The starting design is a 123-residue nanobody that sits against a mostly helical surface of human CHCHD7 (coiled-coil-helix-coiled-coil-helix domain-containing protein 7). Every structure and binding effect described here is a computational prediction, not a measurement.

Target sequence: MPSVTQRLRDPDINPCLSESDASTRCLDENNYDRERCSTYFLRYKNCRRFWNSIVMQRRKNGVKPFMPTAAERDEILRAVGNMPY

Starting binder: EVQLVESGGGLVQPGRSLTLSCAASGFTFSSYAMGWYRQAPGKQRELVAAIMSGSVRYADSVKGRFTISRDNAKNSIYLQMNSLRPEDTALYYCAKPEYSWAVYFDEQSMDYWGQGTQVTVSS

In silico complex, binder last:
């Protein structure tokens, strides 16, 4: 059956899809040994933390949409220079 | 202070029903996705059902039997569990992500957890 999951994988809404997928893949490949996947969990957490800081700035400045689109996020990351997560 | 408190667990016979409740406080309840998760002894904690603005999601193993719902006036989510089976035996948790924009339901995306309520399905 078609699932709501397809809508939730919209890159314009979901900034950390790659990091989430990587953490899930690590669990699947390591028989759910969470200790072996801690780096992936941290990267995913840092990704969400970073984009939340951008959302908060945009809310303060009245810039919509508050979560930048995928294209806007690419531009923000390029301007930062180094991957912040 | 974020608090999530589950209730409604118990011992029931196969085929019976239970309703779980999760009372939430300490945040703007209506703004957040929330979910029910369960952990059977010796197993990983798994998603059971999640609810966000405008949509719900269920694990395949419970689809058609369980229904998640939300009452913003009571700051609560519920899990109606019908046609219970022994394999539904688990500690059931409610959870929320830290950020209101989060739309992910995997366990590692949830940042706040309740203490859990035990459901035991046994003859």
């Amino acid at each position: 059956m078609p699932s709501v999951t397809q809508r939730l994988r919209d890159p314009d809404i979901n900034p950390c899809l790659s990091e989430s997928d990587a953490s899930t893949r690590c669990l699947d490949e390591n028989n759910y040994d969470r200790e072996r996947c801690s780096t992936y969990f941290l990267r995913y957490k840092n990704c969400r933390r970073f984009w939340n800081s951008i959302v908060m700035q945009r809310r303060k400045n009245g810039v919509k949409p508050f979560m930048p689109t995928a294209a806007e996020r690419d531009e923000i990351l390029r301007a930062v220079g180094n991957m912040p997560y | 202070e974020v608090q999530l408190v589950e209730s409604g667990g118990g011992l029931v016979q196969p085929g019976r029903s239970l309703t779980l409740s999760c009372a939430a406080s300490g945040f703007t309840f209506s703004s957040y996705a929330m979910g029910w998760y369960r952990q059977a002894p010796g197993k990983q904690r798994e998603l059971v059902a999640a609810i966000m603005s405008g949509s719900v999601r269920y694990a395949d193993s419970v689809k058609g039997r369980f229904t998640i719902s939300r009452d913003n006036a009571k700051n609560s989510i519920y899990l109606q569990m019908n046609s219970l089976r022994p394999e539904d035996t688990a500690l059931y948790y409610c959870a929320k992500p830290e950020y209101s924009w989060a739309v992910y339901f995997d366990e590692q995306s949830m940042d706040y957890w309740g203490q859990g309520t035990q459901v035991t399905v046994s003859s």

Numbering runs sequentially along each chain, not by an antibody scheme. The binder's CDR3 loop supplies nearly the whole interface. Its Tyr99 and Trp101 lie against target Arg48 and Asn52, its Val103 and Phe105 cover target Leu8, and its Tyr104 reaches the target backbone at Cys16 and Leu17. Farther along, binder Glu107 and Asp111 form salt bridges with target Arg34 and Arg48, respectively. In the framework, Gln44 rests on target Tyr32.

Each step makes one or two replacements in the running best, initially this design, and is judged against it.

## Step 1: Q108I

Binder Gln108 hydrogen-bonds to target Ser23 and Thr24, lies against Phe41 and Tyr44, and bonds through its backbone to Arg48. Should Q108I be adopted, the target is predicted to be held far more tightly.

Ile108 gives up those hydrogen bonds and rests on target Ser23 and Phe41, while binder Tyr104 loses its packing against target Cys16 and Tyr44. A branched hydrocarbon probably suits this partly aromatic patch better than an amide, which must shed water to enter. Q108I is carried forward.

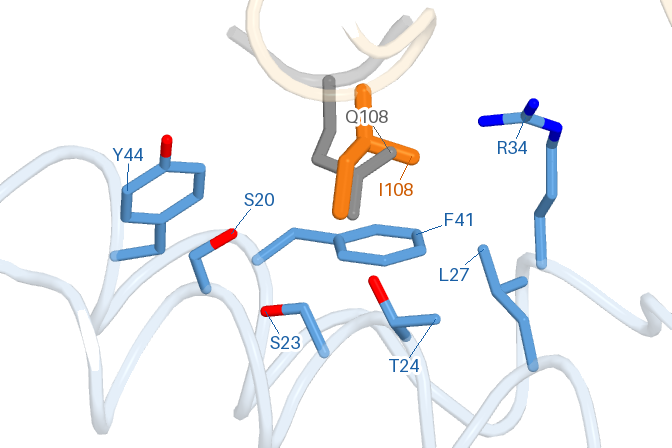
Q108I, with the old side chain gray, the new one orange, and target residues, including Ser23, Thr24 and Phe41, blue. Here and below, any dashes link polar atoms that lie close in one sampled model; a bond that most other predictions lack is treated as absent in the text.

## Step 2: S109D

Binder Ser109 touches and hydrogen-bonds to target Tyr44, and its backbone bonds to target Arg48. S109D is worth a look, because it greatly impairs predicted binding.

The variant has no reliable placement on the target, so there are no contacts to explain the loss. One possibility is that another negative charge is poorly tolerated among binder Asp106, Glu107 and Asp111. Ser109 stays.

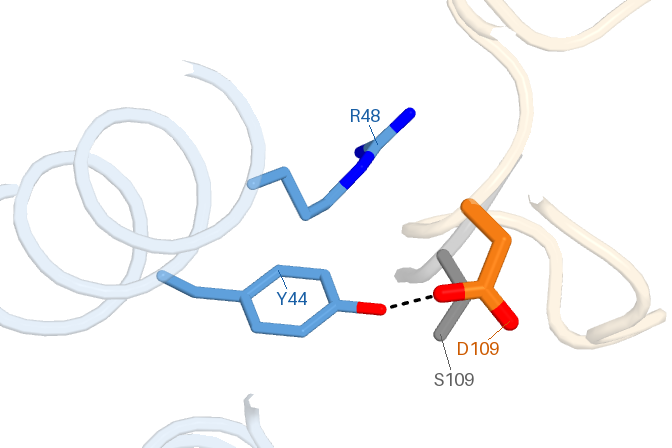
S109D beside target Tyr44 and Arg48.

## Step 3: Y99S/Y104Q

Binder Tyr99 lies across target Arg48, Arg49 and Asn52, and binder Tyr104 leans on target Asn14. In the Y99S/Y104Q variant, modelled recognition of the target is far poorer.

Ser99 retains only target Asn52, and Gln104 hydrogen-bonds to target Ser20. Binder Glu98 gains a salt bridge to target Arg49, but Trp101 loses its hydrogen bond to target Asn52, and Val103 and Phe105 leave target Leu8. Removing two rings likely costs both contact surface and loop support, though their shares cannot be separated. Both tyrosines stay.

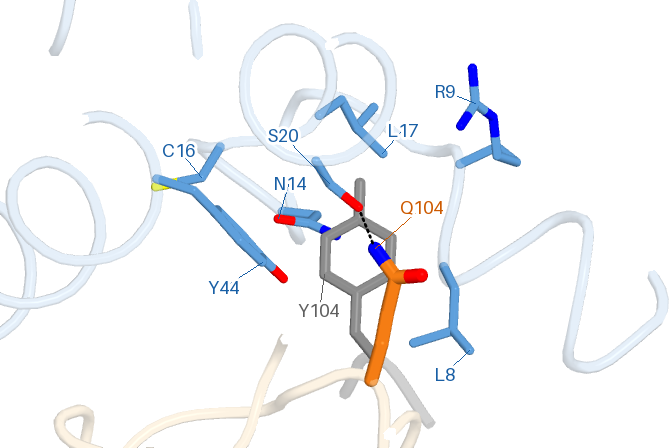
Y104Q among target residues including Asn14, Cys16, Leu17 and Ser20.

## Step 4: E107D/S109L

Binder Glu107 pairs with target Arg34, while binder Ser109 engages target Tyr44 and Arg48. Should E107D/S109L be adopted, the target is expected to be held about equally tightly.

The binder takes a different pose. The shorter Asp107 finds no lasting partner, and Leu109 lies against target Tyr44, Lys45 and Arg48. New nonpolar contact may offset the lost salt bridge, but the changed pose makes that reading uncertain. Neither replacement is kept.

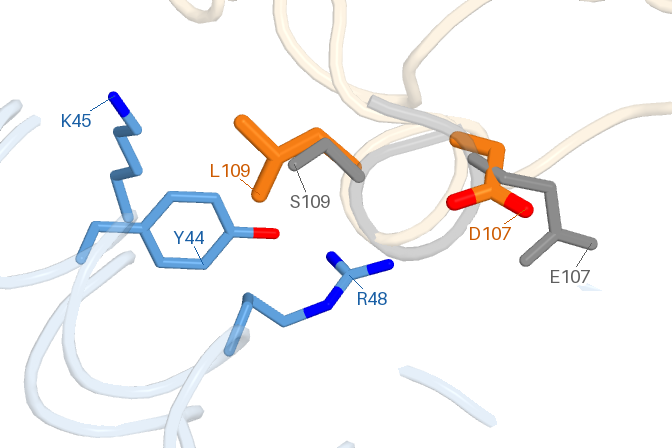
E107D/S109L near target Tyr44, Lys45 and Arg48, with the old binder overlaid on the new pose.

## Step 5: R57L/S109G

Binder Arg57, in CDR2, only grazes target Leu8, and binder Ser109 still bonds to target Tyr44 and Arg48. R57L/S109G deserves a look, because it improves computed binding.

Leu57 just brushes target Thr5, and Gly109 makes only faint contact with target Tyr44 and Arg48. Elsewhere, binder Met52 settles on target Leu8 and Tyr104 regains target Cys16 and Tyr44, although Ile108 leaves target Ser23. The benefit may be indirect: glycine could let the loop relax, and leucine removes a positive charge facing an arginine-bearing helix. Neither can be credited alone, and both enter the running best.

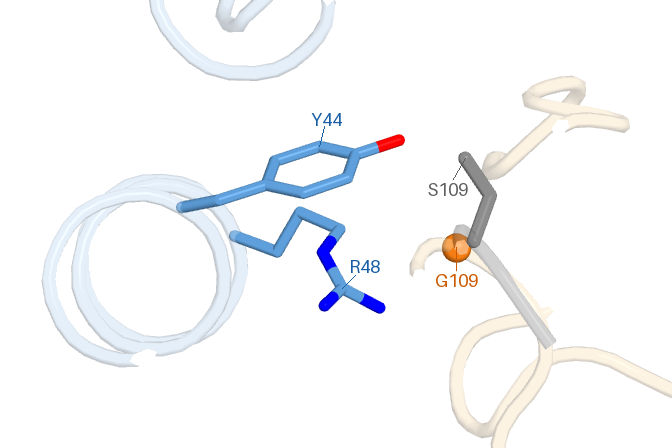
S109G beside target Tyr44 and Arg48.

## Step 6: V103D

Binder Val103 makes a hydrophobic contact with target Leu8. In the V103D variant, predicted recognition of the target is much poorer.

Asp103 forms a salt bridge with target Arg7, but its neighbours rearrange. Binder Met52 moves from target Leu8 to Val4, and binder Tyr104 loses both its packing and its hydrogen bond at target Cys16, bonding to Asn14 instead. The new charge pair plausibly draws the loop out of a better arrangement. The running best is unchanged.

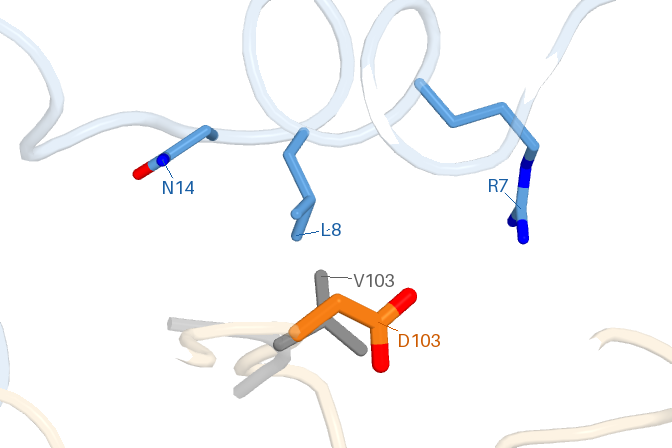
V103D with target Arg7, Leu8 and Asn14.

## Step 7: Y99E

The ring of binder Tyr99 spans target Arg48, Arg49 and Asn52. Should Y99E be adopted, the target is predicted to be held far more weakly.

Glu99 makes salt bridges to target Lys45 and Arg48, yet the pose shifts and binder Trp101 loses its packing against target Pro15 and Arg48. Arginines offer flat surfaces as well as charge, and this patch appears to favor a ring over an acid. Tyr99 stays.

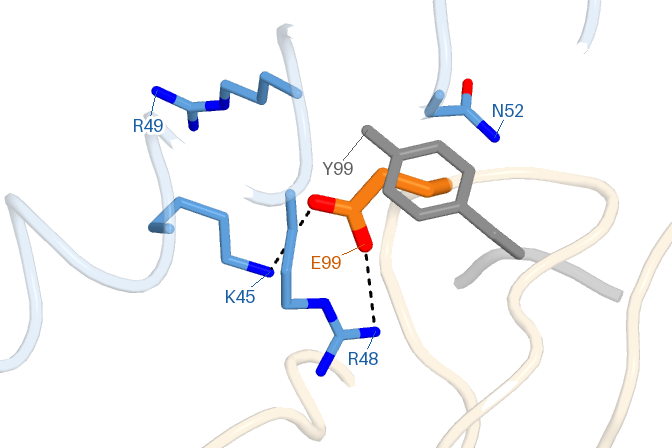
Y99E with target Lys45, Arg48, Arg49 and Asn52.

## Step 8: V103Q

Binder Val103, resting on target Leu8, now becomes glutamine. V103Q is worth a look, because it hardly moves predicted binding.

Gln103 still contacts target Leu8 and adds a hydrogen bond from its backbone to target Asn14, while binder Met52 trades target Leu8 for Val4. Glutamine's methylene groups can probably stand in for valine, with gains and losses roughly cancelling. The replacement is not kept.

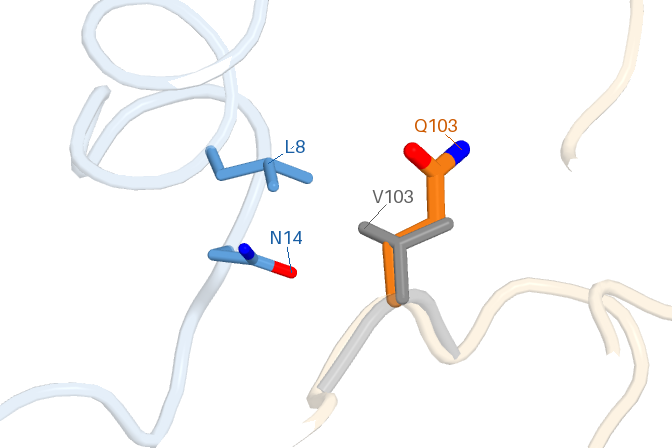
V103Q beside target Leu8 and Asn14.

## Step 9: V103N

Asparagine, a shorter amide, replaces binder Val103 at its contact with target Leu8. In the V103N variant, computed recognition of the target is better.

Asn103 only skims target Leu8 and Asn14, so the contacts do not explain the gain. Since asparagine is nearly the same shape as aspartate, the comparison with V103D suggests that charge, more than size, causes the loss there. V103N joins the running best.

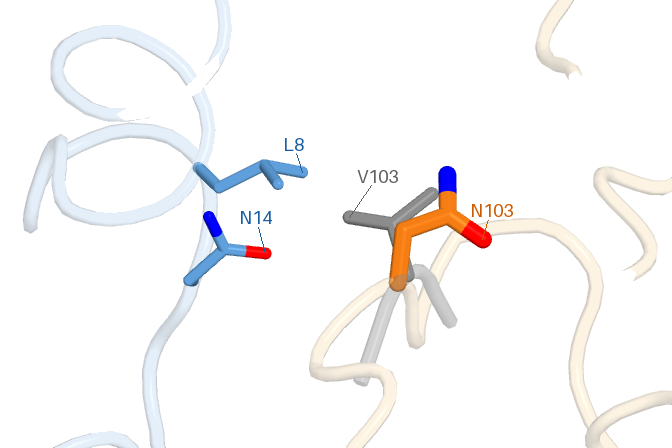
V103N beside target Leu8 and Asn14.

## Step 10: S100T

Binder Ser100 has no persistent contact with the target. Should S100T be adopted, the target is expected to be held about as tightly as before.

Thr100 likewise finds no partner, although the backbone of binder Gly109 gains a hydrogen bond to target Arg48. An extra methyl group off the contact surface presumably matters little. Ser100 stays.

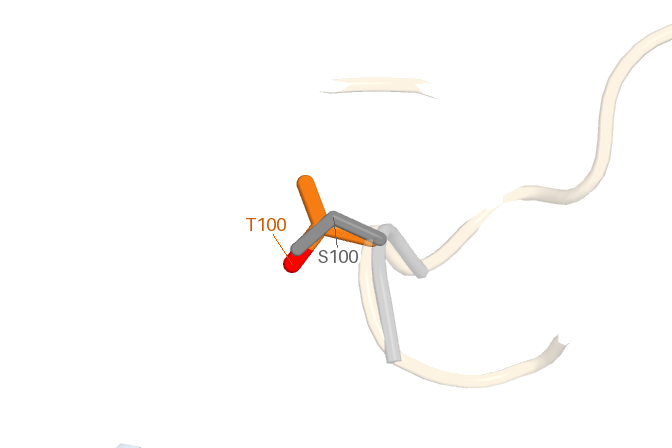
S100T, with no target residue near enough to be drawn.

## Step 11: E107W

Binder Glu107 forms a salt bridge with target Arg34. E107W merits a look, because it impairs modelled binding.

Trp107 lies against target Leu27 and Arg34 but cannot pair charges. Binder Trp101 also loses target Trp51, and Tyr104 loses target Asn14 and its bond to the backbone of target Cys16. Because E107D/S109L gives up the same salt bridge at little net cost, disturbance by the bulky ring may be part of the problem. Glu107 stays.

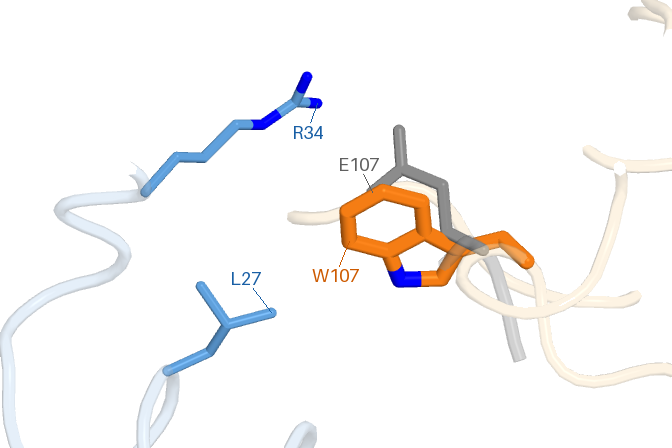
E107W with target Leu27 and Arg34.

## Step 12: W101Y/A102Q

Binder Trp101 nestles among target Pro15, Arg48, Trp51, Asn52 and Met67, hydrogen-bonding to Asn52. Binder Ala102 only grazes target Arg48. In the W101Y/A102Q variant, predicted recognition of the target is poorer.

Tyr101 keeps target Pro15, Asn52 and Met67 and bonds to the backbone of Arg48, but no longer reaches Trp51. Gln102 remains peripheral, and binder Tyr104 comes away from target Cys16 and Leu17. The smaller ring probably fills this site less well, though A102Q may contribute. Neither replacement is kept.

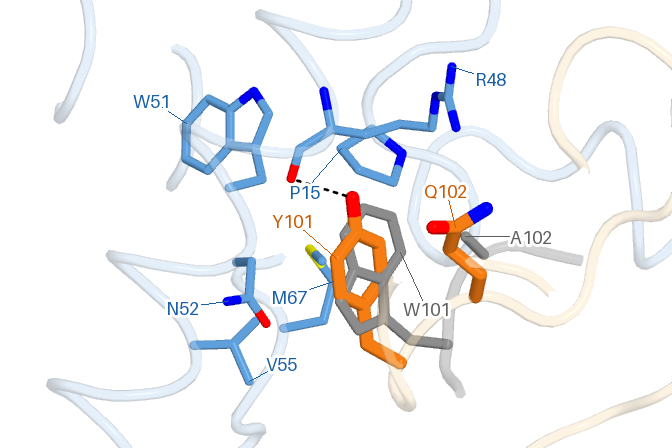
W101Y/A102Q among target residues including Pro15, Arg48, Trp51, Asn52 and Met67.

## Step 13: D106L

Binder Asp106 hydrogen-bonds to target Ser20 and Tyr44 and also rests against that tyrosine. Should D106L be adopted, the target is predicted to be held much more weakly.

Leu106 scarcely reaches target Ser20, and binder Tyr104 moves from target Asn14 and Cys16 to Leu8. Leucine's side chain cannot accept hydrogen bonds from the two hydroxyls, which likely removes an anchor for the loop. The replacement is set aside.

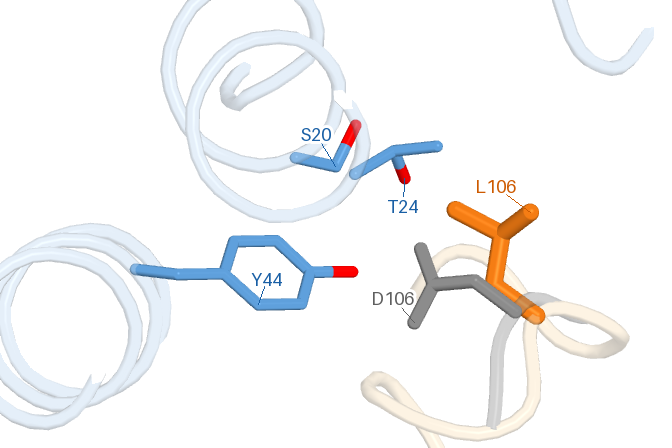
D106L with target Ser20, Thr24 and Tyr44.

## Step 14: D106I

Isoleucine now replaces binder Asp106, the partner of target Ser20 and Tyr44. D106I is instructive, because it severely impairs computed binding.

The binder adopts a different pose, in which Ile106 has no stable contact with the target. Two differently branched hydrocarbons fare alike here, which points to the loss of aspartate's polar interactions as the likely cause. Asp106 stays.

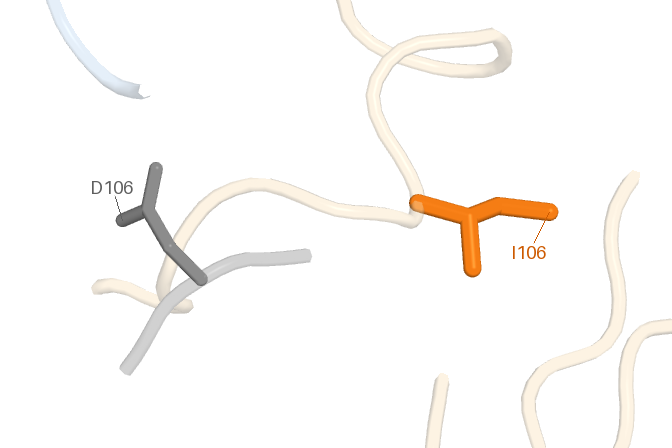
D106I, with the old binder overlaid on the new pose and no target residue near enough to be drawn.

## What the predictions favor

The best design overall is R57L/V103N/Q108I/S109G. It is predicted to bind far better than the start, and its interface is modelled with confidence.

Final binder: EVQLVESGGGLVQPGRSLTLSCAASGFTFSSYAMGWYRQAPGKQRELVAAIMSGSVLYADSVKGRFTISRDNAKNSIYLQMNSLRPEDTALYYCAKPEYSWANYFDEIGMDYWGQGTQVTVSS

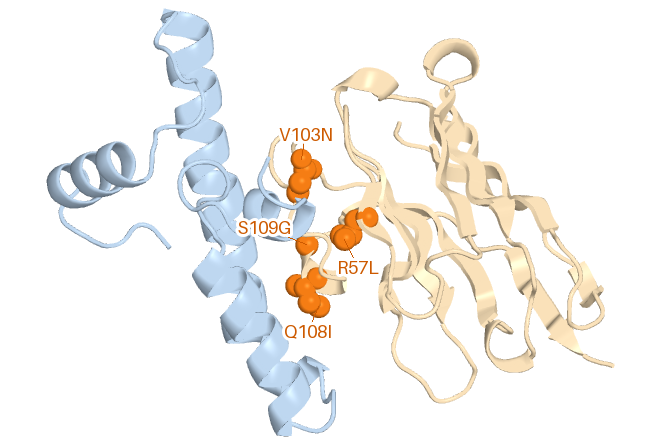
The whole final complex, with the target pale blue, the binder pale orange and the side chains that differ from the start as orange spheres.

The predictions favor a CDR3 that combines aromatic contacts with well-placed acids. Binder Tyr99 covers target Arg48, Arg49 and Asn52, binder Trp101 fills the site around target Pro15, Trp51 and Met67, and binder Tyr104 bonds to the backbone of target Cys16. The evidence for the latter two rings comes from paired replacements. Binder position 106 favors aspartate facing the hydroxyls of target Ser20 and Tyr44, while position 108 favors a branched hydrophobic side chain against target Leu27, Phe41 and Tyr44. Binder Glu107 and the untested Asp111 supply salt bridges to target Arg34 and Arg48.

Around these binder positions, the predictions favor a small neutral amide at 103, and glycine at 109 together with leucine at 57. They disfavor aliphatic side chains at 106, tryptophan at 107, and new acids at 99, 103 or 109, even where an acid gains a salt bridge.